The target, a STAS domain-containing protein from Streptomycetaceae: MTSTPRPDTAAETTAAGENRLHIPLHGDLDHENADTLVRDVTARLAARPGASDLRLDCAGLGHIDSMGLSALLMIHRHARAARVRLHLDDRPAHLERLLRLTGTLDHLTGQGGTQRGTEASQAEAPTDGPS

The starting design, an 83-residue helical minibinder: QYSLKAFYKDPENAKLVDEIFERVLKSDEDEIVEEYKEEDIKTYIKGLKGMIKKFGEEPKLVKKLKKLIKKFKRILKRLKALQ

A model of the two together, with the target as the first chain:
């Protein structure tokens, strides 16, 4: 009687597989709106306590300065505290340059596997083997 | 509560930011001049000045920001001289 085969573990019904929060960024990110972005993102995280990934789509991001970078750092800190992995998708060249200038590129983008070395695991397949 | 001011008052966050700014302070100016455009440097300086306006009551942070601005104004002069 206790042997439901594992509908709950395969659980497409668990929100785990659907707990990706996607937020497109548009326009400039600077001292005029940095606090607003942080508030919006943290509210969305709180509204999705089961989220496992937060994806900021940066393709439409305009000007970003060091206040904007601080907002990204705060968002990263909040996501990390909630055990949510932060991603900065489709970063435009000027964002890449800011992240390199400040030395934050790895901190904000490479932490998905604790470090860059995990890219080898795309091979990854940790299951590559027989398992 | 989710303001940038609250972020910088947290000792862990303050340490992270201090490490980031220290890395930028120690960065090679020649490399920056070769790799970055004048507009990038202007944008970074503008942001640092904005941080001083917002966090002017945090003397340790403001001191570091002023050092960064001085460094990047020097870099900006070099970039303008190369035109």
């Amino acid at each position: 009687m206790t042997s439901t085969p594992r509908p709950d573990t395969a659980a497409e019904t668990t929100a785990a597989g659907e707990n990706r929060l996607h937020i497109p960024l548009h326009g400039d990110l600077d001292h005029e709106n940095a606090d607003t972005l942080v508030r919006d993102v943290t509210a969305r995280l709180a509204a999705r306590p089961g989220a496992s990934d937060l994806r900021l789509d940066c393709a439409g991001l305009g000007h970003i300065d060091s206040m904007g970078l601080s907002a990204l750092l705060m968002i990263h800190r909040h996501a990390r505290a909630a055990r949510v992995r932060l991603h900065l998708d489709d970063r435009p060249a000027h964002l890449e340059r800011l992240l390199r200038l400040t030395g934050t590129l790895d901190h904000l983008t490479g932490q998905g596997g604790t470090q860059r070395g995990t890219e080898a695991s795309q091979a990854e397949a940790p299951t590559d083997g027989p398992s | 509560q989710y303001s940038l001011k609250a972020f910088y008052k947290d000792p862990e966050n303050a340490k992270l930011v201090d490490e980031i700014f220290e890395r930028v302070l120690k960065s090679d100016e020649d490399e920056i001049v070769e790799e970055y455009k004048e507009e990038d440097i202007k944008t970074y300086i503008k942001g640092l000045k904005g941080m001083i306006k917002k966090f002017g009551e945090e003397p340790k942070l403001v001191k570091k920001l002023k050092k960064l601005i001085k460094k990047f104004k020097r870099i900006l002069k070099r970039l303008k001289a190369l035109q």

The site has two hydrophobic patches, one around target Met67, Leu73 and Met74, the other around target Leu98, Leu101 and Thr102. The target's Ser66 and Ser70 offer hydrogen bonds, while its Asp35, Arg39, Arg77 and Arg97 supply charge.

Every structure and outcome here comes from a computer prediction, with nothing measured at the bench. Each mutant is made from the working design, meaning the best so far, and compared with it. Mutations are always in the binder.

The first mutant combines Y2L, T43K and G47K. Binder Tyr2, in the opening loop, rests on target Thr42, Met74 and His78. In helix 4, Thr43 touches target Asp65, and the Gly47 backbone hydrogen-bonds to target Ser66. Predicted affinity falls sharply, and no reliable binding arrangement emerges. Lysine may not fit where glycine sat so close to the target, though any of the mutations could be responsible.

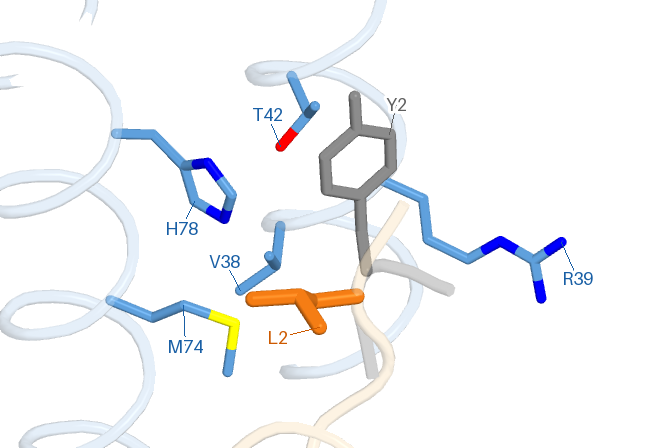
Y2L near target Thr42, Met74 and His78, with the old side chain in gray, the new one in orange and target residues in blue. These views use one predicted model apiece and draw its polar contacts as dashes; the text follows the consensus of the predictions, so the two can differ.

Next come R23K and Y44D. Arg23 in binder helix 2 only grazes target Thr102 and Gly103, whereas Tyr44 in helix 4 lies against target Leu98, Leu101 and Thr102. The pair is computed to be strongly unfavorable, leaving the binder's placement uncertain. A likely cost is trading an aromatic ring for a short, charged side chain beside leucines.

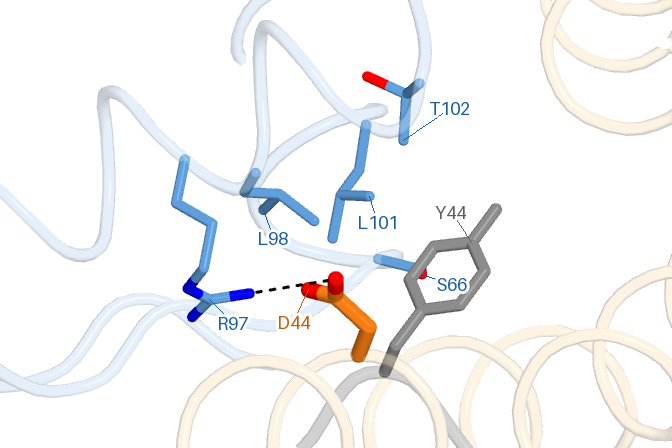
Y44D beside target Leu98, Leu101 and Thr102.

L4V, Y8W and L48R arrive together. In binder helix 1, Leu4 touches target Asp35 and Ser70, and Tyr8 hydrogen-bonds to that serine. The Leu48 backbone, in helix 4, bonds to target Ser66. The modelled interaction gets weaker. Val4 finds target Ala34, Met67, Ala71 and Met74, and Trp8 keeps the serine bond, but the binder shifts, Arg48 loses the backbone bond and Tyr44 leaves target Leu98. Arginine may be unsettling helix 4.

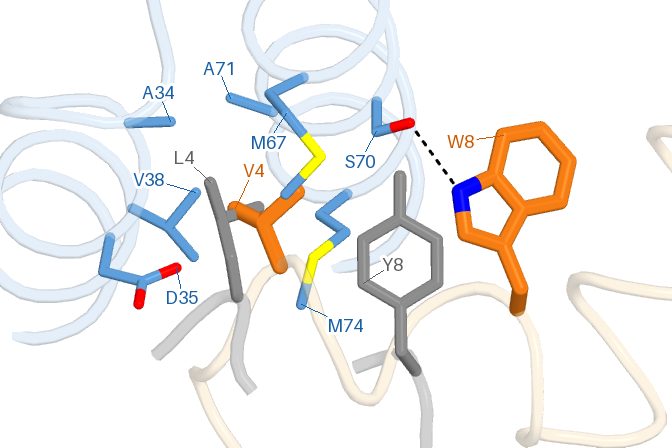
L4V and Y8W among target Asp35, Met67, Ser70 and Met74.

Another mutant carries I20Y, G47T and L48Q. Ile20 in binder helix 2 nestles against target Leu73, Thr102 and Thr104, while the Gly47 and Leu48 backbones bond to target Ser66. Predicted affinity drops steeply, and the complex cannot be modelled with confidence. Extra bulk at position 20 or 47 plausibly holds the surfaces apart.

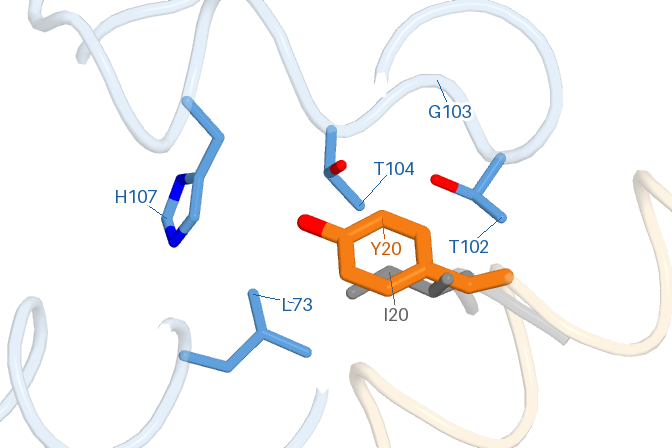
I20Y with target Leu73, Thr102 and Thr104.

R23L and F72L alter the binder arginine that skims target Thr102 and Gly103 and a helix 5 phenylalanine that meets target Leu101. The modelled interaction gets much weaker. With no dependable structure to inspect, the cause is unclear, although this is the second large drop involving binder Arg23.

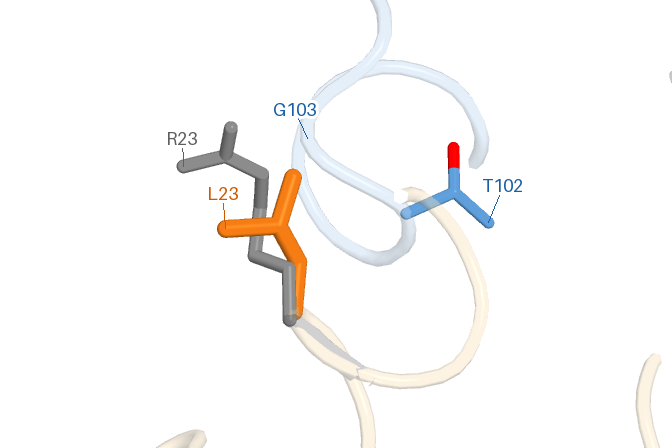
R23L near target Thr102 and Gly103, with the mutant laid onto the working design's pose.

R23L returns, now with D40N, which removes the charge of a helix 4 aspartate salt-bridged to target Arg97. This combination is computed to be highly unfavorable, again without a trustworthy pose. Losing the salt bridge may hurt, but the shared mutation suggests that binder Arg23 matters more than its light contact implies.

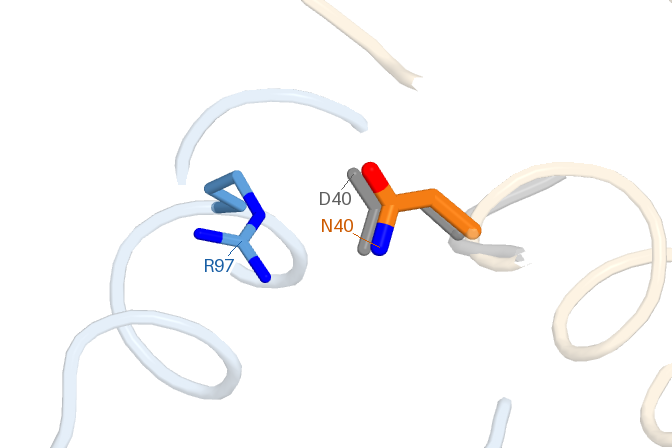
D40N beside target Arg97, with the mutant superimposed on the working design's pose.

Y2F, L4Y and T43A revisit binder Tyr2 (on target Thr42, Met74 and His78), Leu4 (on target Asp35 and Ser70) and Thr43 (on target Asp65). Predicted affinity falls. Phe2 moves to target Asp35, Tyr4 hardly reaches target Met67, and Ala43 has no lasting partner. Binder Phe7 and Tyr8 lose packing too, so the larger side chain at position 4 may be displacing helix 1.

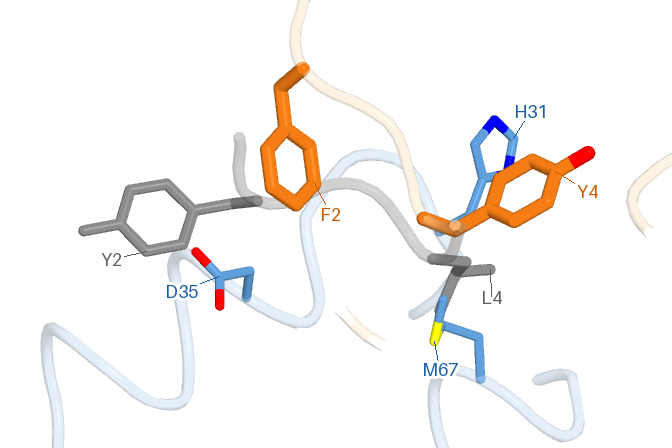
L4Y and Y2F near target His31, Asp35 and Met67, with the old binder laid onto the new pose.

F7W enlarges a helix 1 ring lying on target Leu73, Met74 and Arg77. It comes with K54R, at a helix 4 lysine that pairs with target Asp35 and touches target Met67. Predicted affinity is essentially unchanged, and neither mutation is kept. Trp7 still covers target Leu73 and Met74, and Arg54 preserves the salt bridge. Gains along helix 2 appear to offset losses along helix 4.

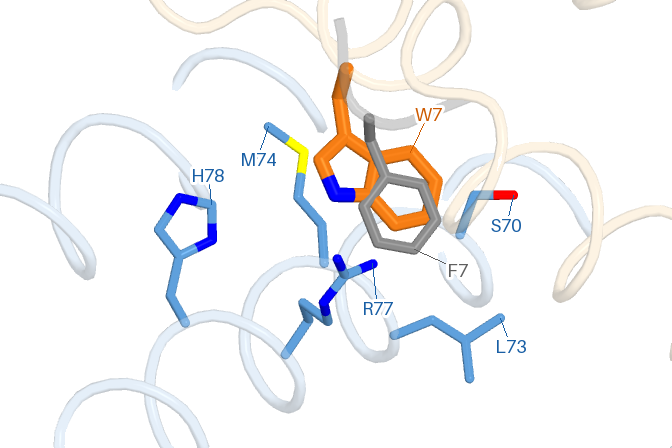
F7W near target Leu73, Met74 and Arg77.

F7S shrinks that same side chain, accompanied by E39K and D40H in helix 4. Binder Glu39 brushes target His63, and Asp40 pairs with target Arg97. The modelled interaction becomes far weaker, with no clear docking position. Serine probably leaves the hydrophobic patch uncovered, while the other mutations remove negative charge near a target arginine.

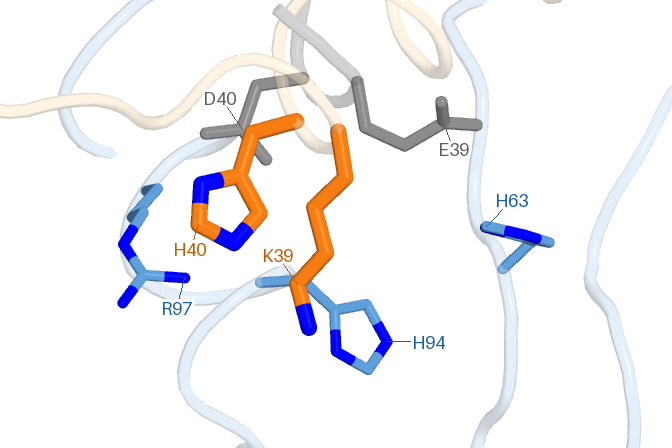
D40H and E39K near target His63, His94 and Arg97.

The next mutant brings L4K, L16S and T43Y. Binder Leu4 contacts target Asp35 and Ser70, Leu16 in helix 2 touches target His107, and Thr43 meets target Asp65. The set is computed to be unfavorable. The binder docks differently: Tyr43 hydrogen-bonds to target Asp65, but Lys4 has no stable contact and Ser16 only skims target His63. Making both leucines polar may undermine the original fit.

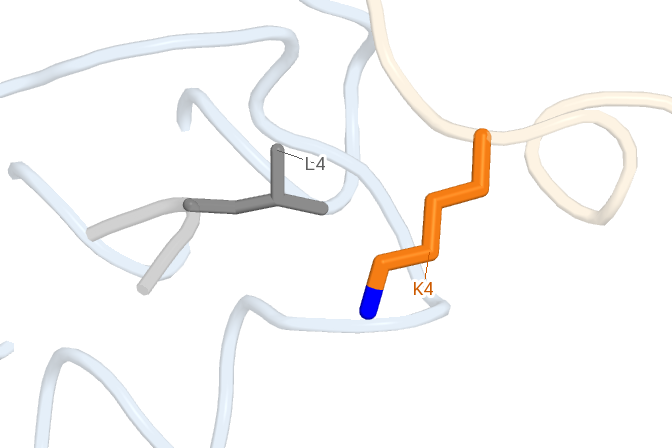
L4K, with the old binder laid onto the new pose and no target residue close enough to draw.

L4R and D40S replace the binder leucine on target Asp35 and Ser70 and the aspartate paired with target Arg97. Predicted affinity goes down. Arg4 gains a salt bridge to target Asp35 and hydrogen bonds to target Ser70 and the Met67 backbone. However, Ser40 loses touch with the target, and binder Tyr36 gives up its bond to the backbone of target Leu101. The new polar contacts apparently cannot repay those losses.

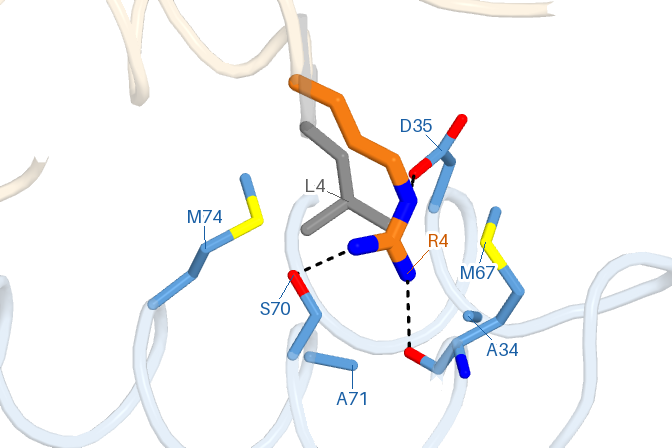
L4R among target Asp35, Met67 and Ser70.

E12N, I20L and G47N follow. In binder helix 2, Glu12 forms a salt bridge with target Arg77, and Ile20 sits on target Leu73, Thr102 and Thr104. Binder Gly47 bonds through its backbone to target Ser66. The modelled interaction gets much weaker, and the binder finds no convincing position. Every mutant giving residue 47 a side chain has fared this badly, suggesting little room there, though the lost charge or the reshaped residue 20 could contribute.

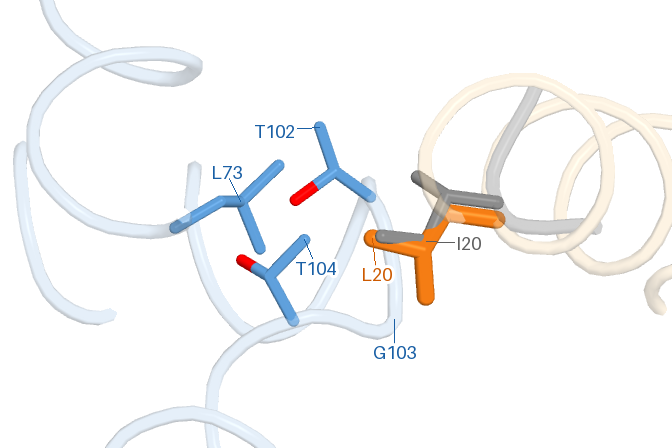
I20L beside target Leu73, Thr102 and Thr104.

M51A and F72G trim binder Met51, which lies across target Ser66 and Met67 from helix 4, and Phe72, which touches target Leu101. The modelled interaction weakens. Ala51 still reaches target Met67, but Gly72 has no lasting partner, and binder Tyr8, Tyr44 and Lys54 lose some packing. Removing so much bulk, and putting glycine in a helix, may loosen the bundle.

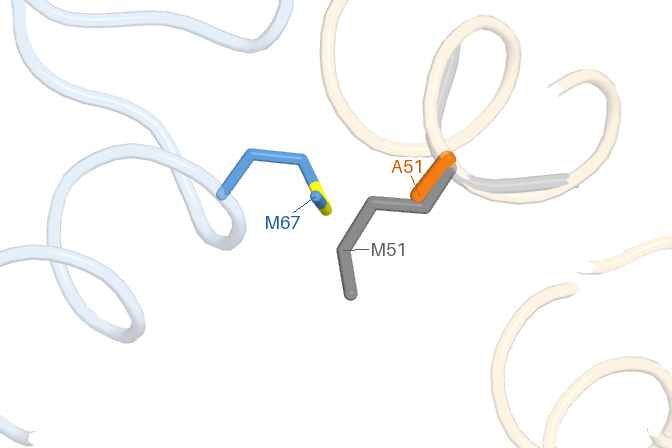
M51A beside target Met67, with the old binder overlaid on the new pose.

S3P and S27V change two binder serines. Ser3, at the start of helix 1, lightly touches target Asp35 and Met74, while Ser27, in the loop after helix 2, has no regular partner. Predicted affinity rises sharply, and this mutant becomes the working design. Pro3 settles against target Asp35, Val38, Arg39 and Met74, and Val27 joins binder Val24 on target Leu101. The binder's Gln1 backbone also bonds to target Arg39, although Tyr2 leaves target Thr42 and His78. Both mutations add nonpolar surface beside a hydrophobic patch, and proline suits a helix's first turn, so either or both could explain the gain.

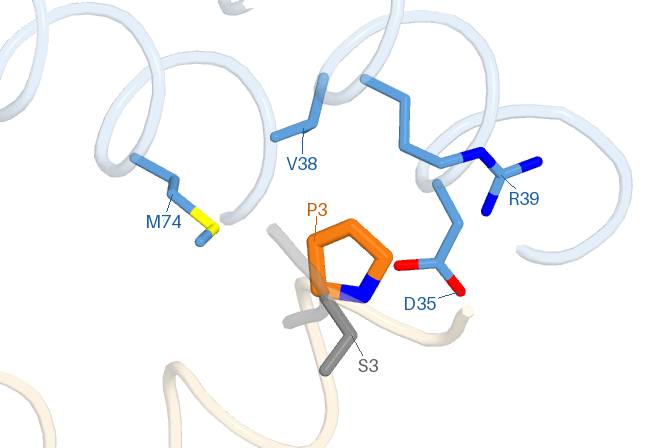
S3P with target Asp35, Val38, Arg39 and Met74.

P3Y replaces that new proline, while M51I and F55L change two helix 4 residues resting on target Met67. The set is computed to be about neutral and is not kept. Tyr3 holds on to target Val38 and Arg39 and bonds through its backbone to target Asp35. Ile51 covers target Ser66 and Met67, but Leu55 loses contact and binder Lys54 gives up its salt bridge. The gains and losses seem to cancel.

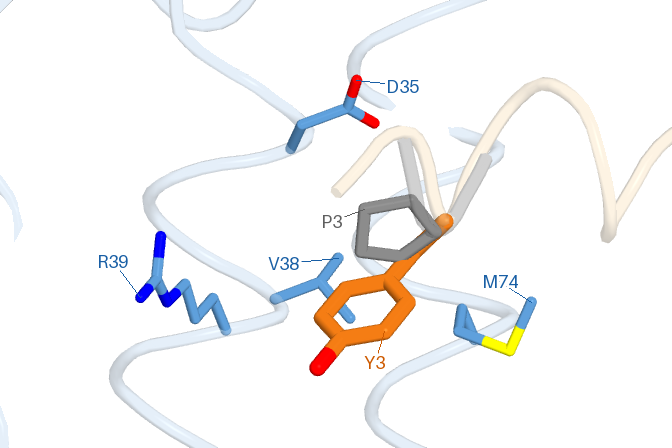
P3Y near target Asp35, Val38, Arg39 and Met74.

N13R and R23A both fall in binder helix 2. Asn13 hydrogen-bonds to target Arg77, and Arg23 now lies against target Thr102 and Gly103. Predicted affinity plunges, leaving no reliable complex. Arg13 could repel target Arg77, and once again a large drop accompanies the removal of binder Arg23.

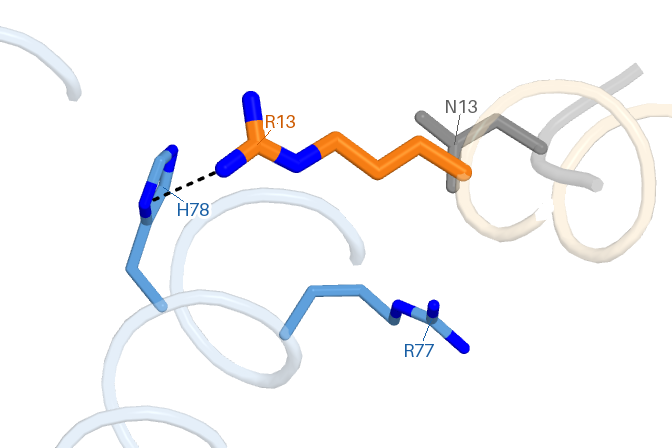
N13R beside target Arg77 and His78.

Y2S, E22K and M51Q make up another mutant. Binder Tyr2 now only brushes target Asp35 and Arg39, Glu22 in helix 2 has no regular target partner, and Met51 touches target Met67. The modelled interaction gets stronger, and all three mutations enter the working design. Ser2 hydrogen-bonds to target Asp35, and Gln51 bonds to target Ser66 while staying on target Met67. Lys22 remains off the interface, and binder Lys54 loses its salt bridge to target Asp35. The new hydrogen bonds are a plausible source of the gain, though no mutation is tested alone.

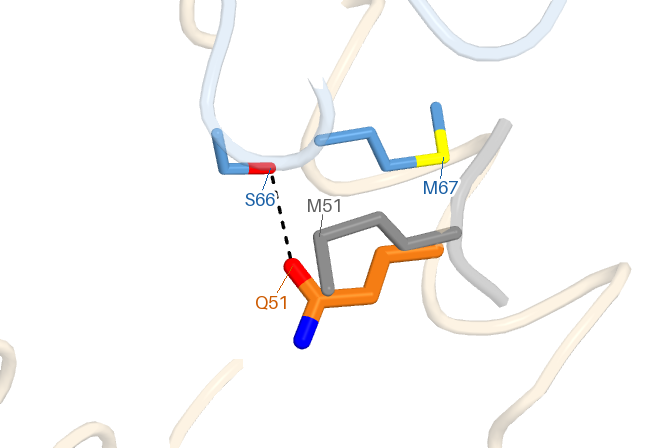
M51Q with target Ser66 and Met67.

Y36E and Y44K put charges in place of two binder tyrosines. Tyr36, in the loop before helix 4, lies on target Arg97 and Leu101 and bonds to both backbones, while Tyr44 covers target Leu98 and Leu101. The pair is computed to be strongly unfavorable. Glu36 gains a salt bridge with target Arg97 but loses target Leu101 and the backbone bonds, and Lys44 keeps only target Leu101. Charged side chains appear to be poor substitutes for rings on this patch.

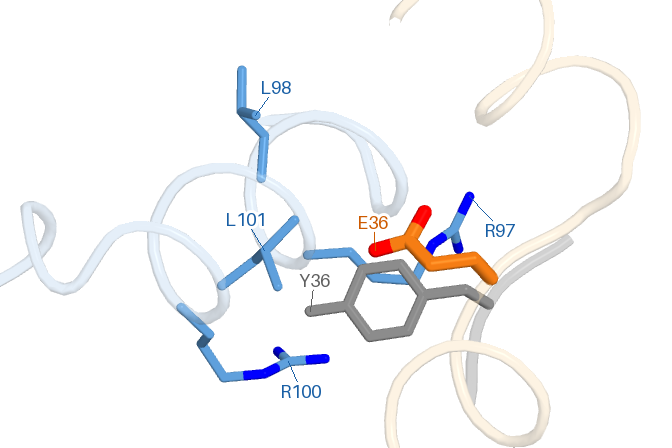
Y36E near target Arg97, Leu98, Arg100 and Leu101.

S2F, P3N and K54Q replace the binder serine bonded to target Asp35, the proline on target Asp35, Val38, Arg39 and Met74, and a lysine now touching target His31. Predicted affinity falls steeply. Phe2 takes over target Val38, Arg39 and Met74, and Gln54 reaches target Met67, but Asn3 makes only glancing contact. Binder Gln1 loses its backbone bond and Leu4 some of its packing, suggesting that the start of the chain no longer sits as snugly.

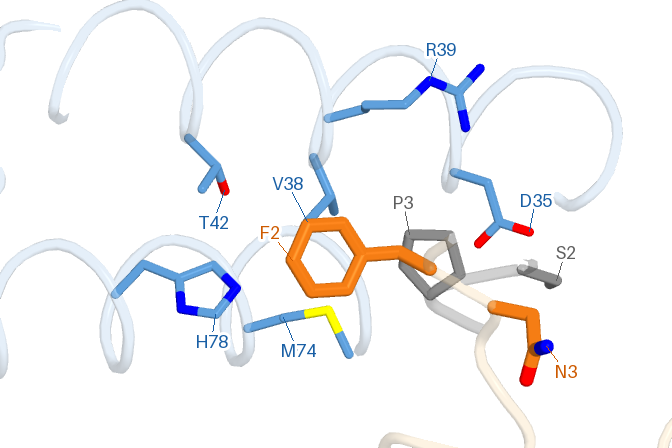
S2F and P3N among target Asp35, Val38, Arg39 and Met74.

The best design overall carries Y2S, S3P, E22K, S27V and M51Q, with a confidently modelled interface and predicted affinity far above the start: QSPLKAFYKDPENAKLVDEIFKRVLKVDEDEIVEEYKEEDIKTYIKGLKGQIKKFGEEPKLVKKLKKLIKKFKRILKRLKALQ

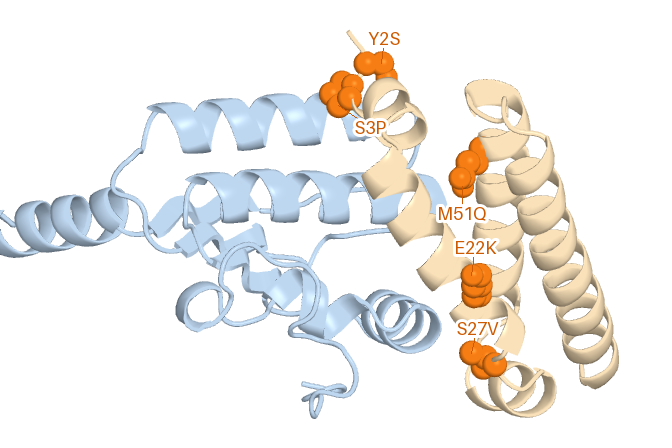
The whole final complex, with the target in pale blue, the binder in pale orange and side chains that differ from the start as orange spheres.

Against this target, the predictions favor nonpolar cover on both patches. Binder Pro3, Leu4, Phe7 and Leu16 serve the one around target Met67, Leu73 and Met74, with tyrosine at 3 and tryptophan at 7 apparently tolerated. Binder Ile20, Val24, Val27, Ile32, Tyr36, Tyr44 and Phe72 serve the one around target Leu101. At the edges, they favor polar partners: Ser2 for target Asp35, Gln51 for target Ser66, Glu12 and Asn13 for target Arg77, Asp40 for target Arg97, and Arg23, which in the final design bonds to the backbones of target Arg100 and Leu101.

Because mutations always come in groups, lessons about single positions remain inferences. With that caution, the predictions favor keeping glycine at binder position 47 and arginine at 23, and avoiding charges at 4, 36, 44 and 48, small polar side chains at 3, 7 and 16, and the loss of the acid at 40 or the ring at 72.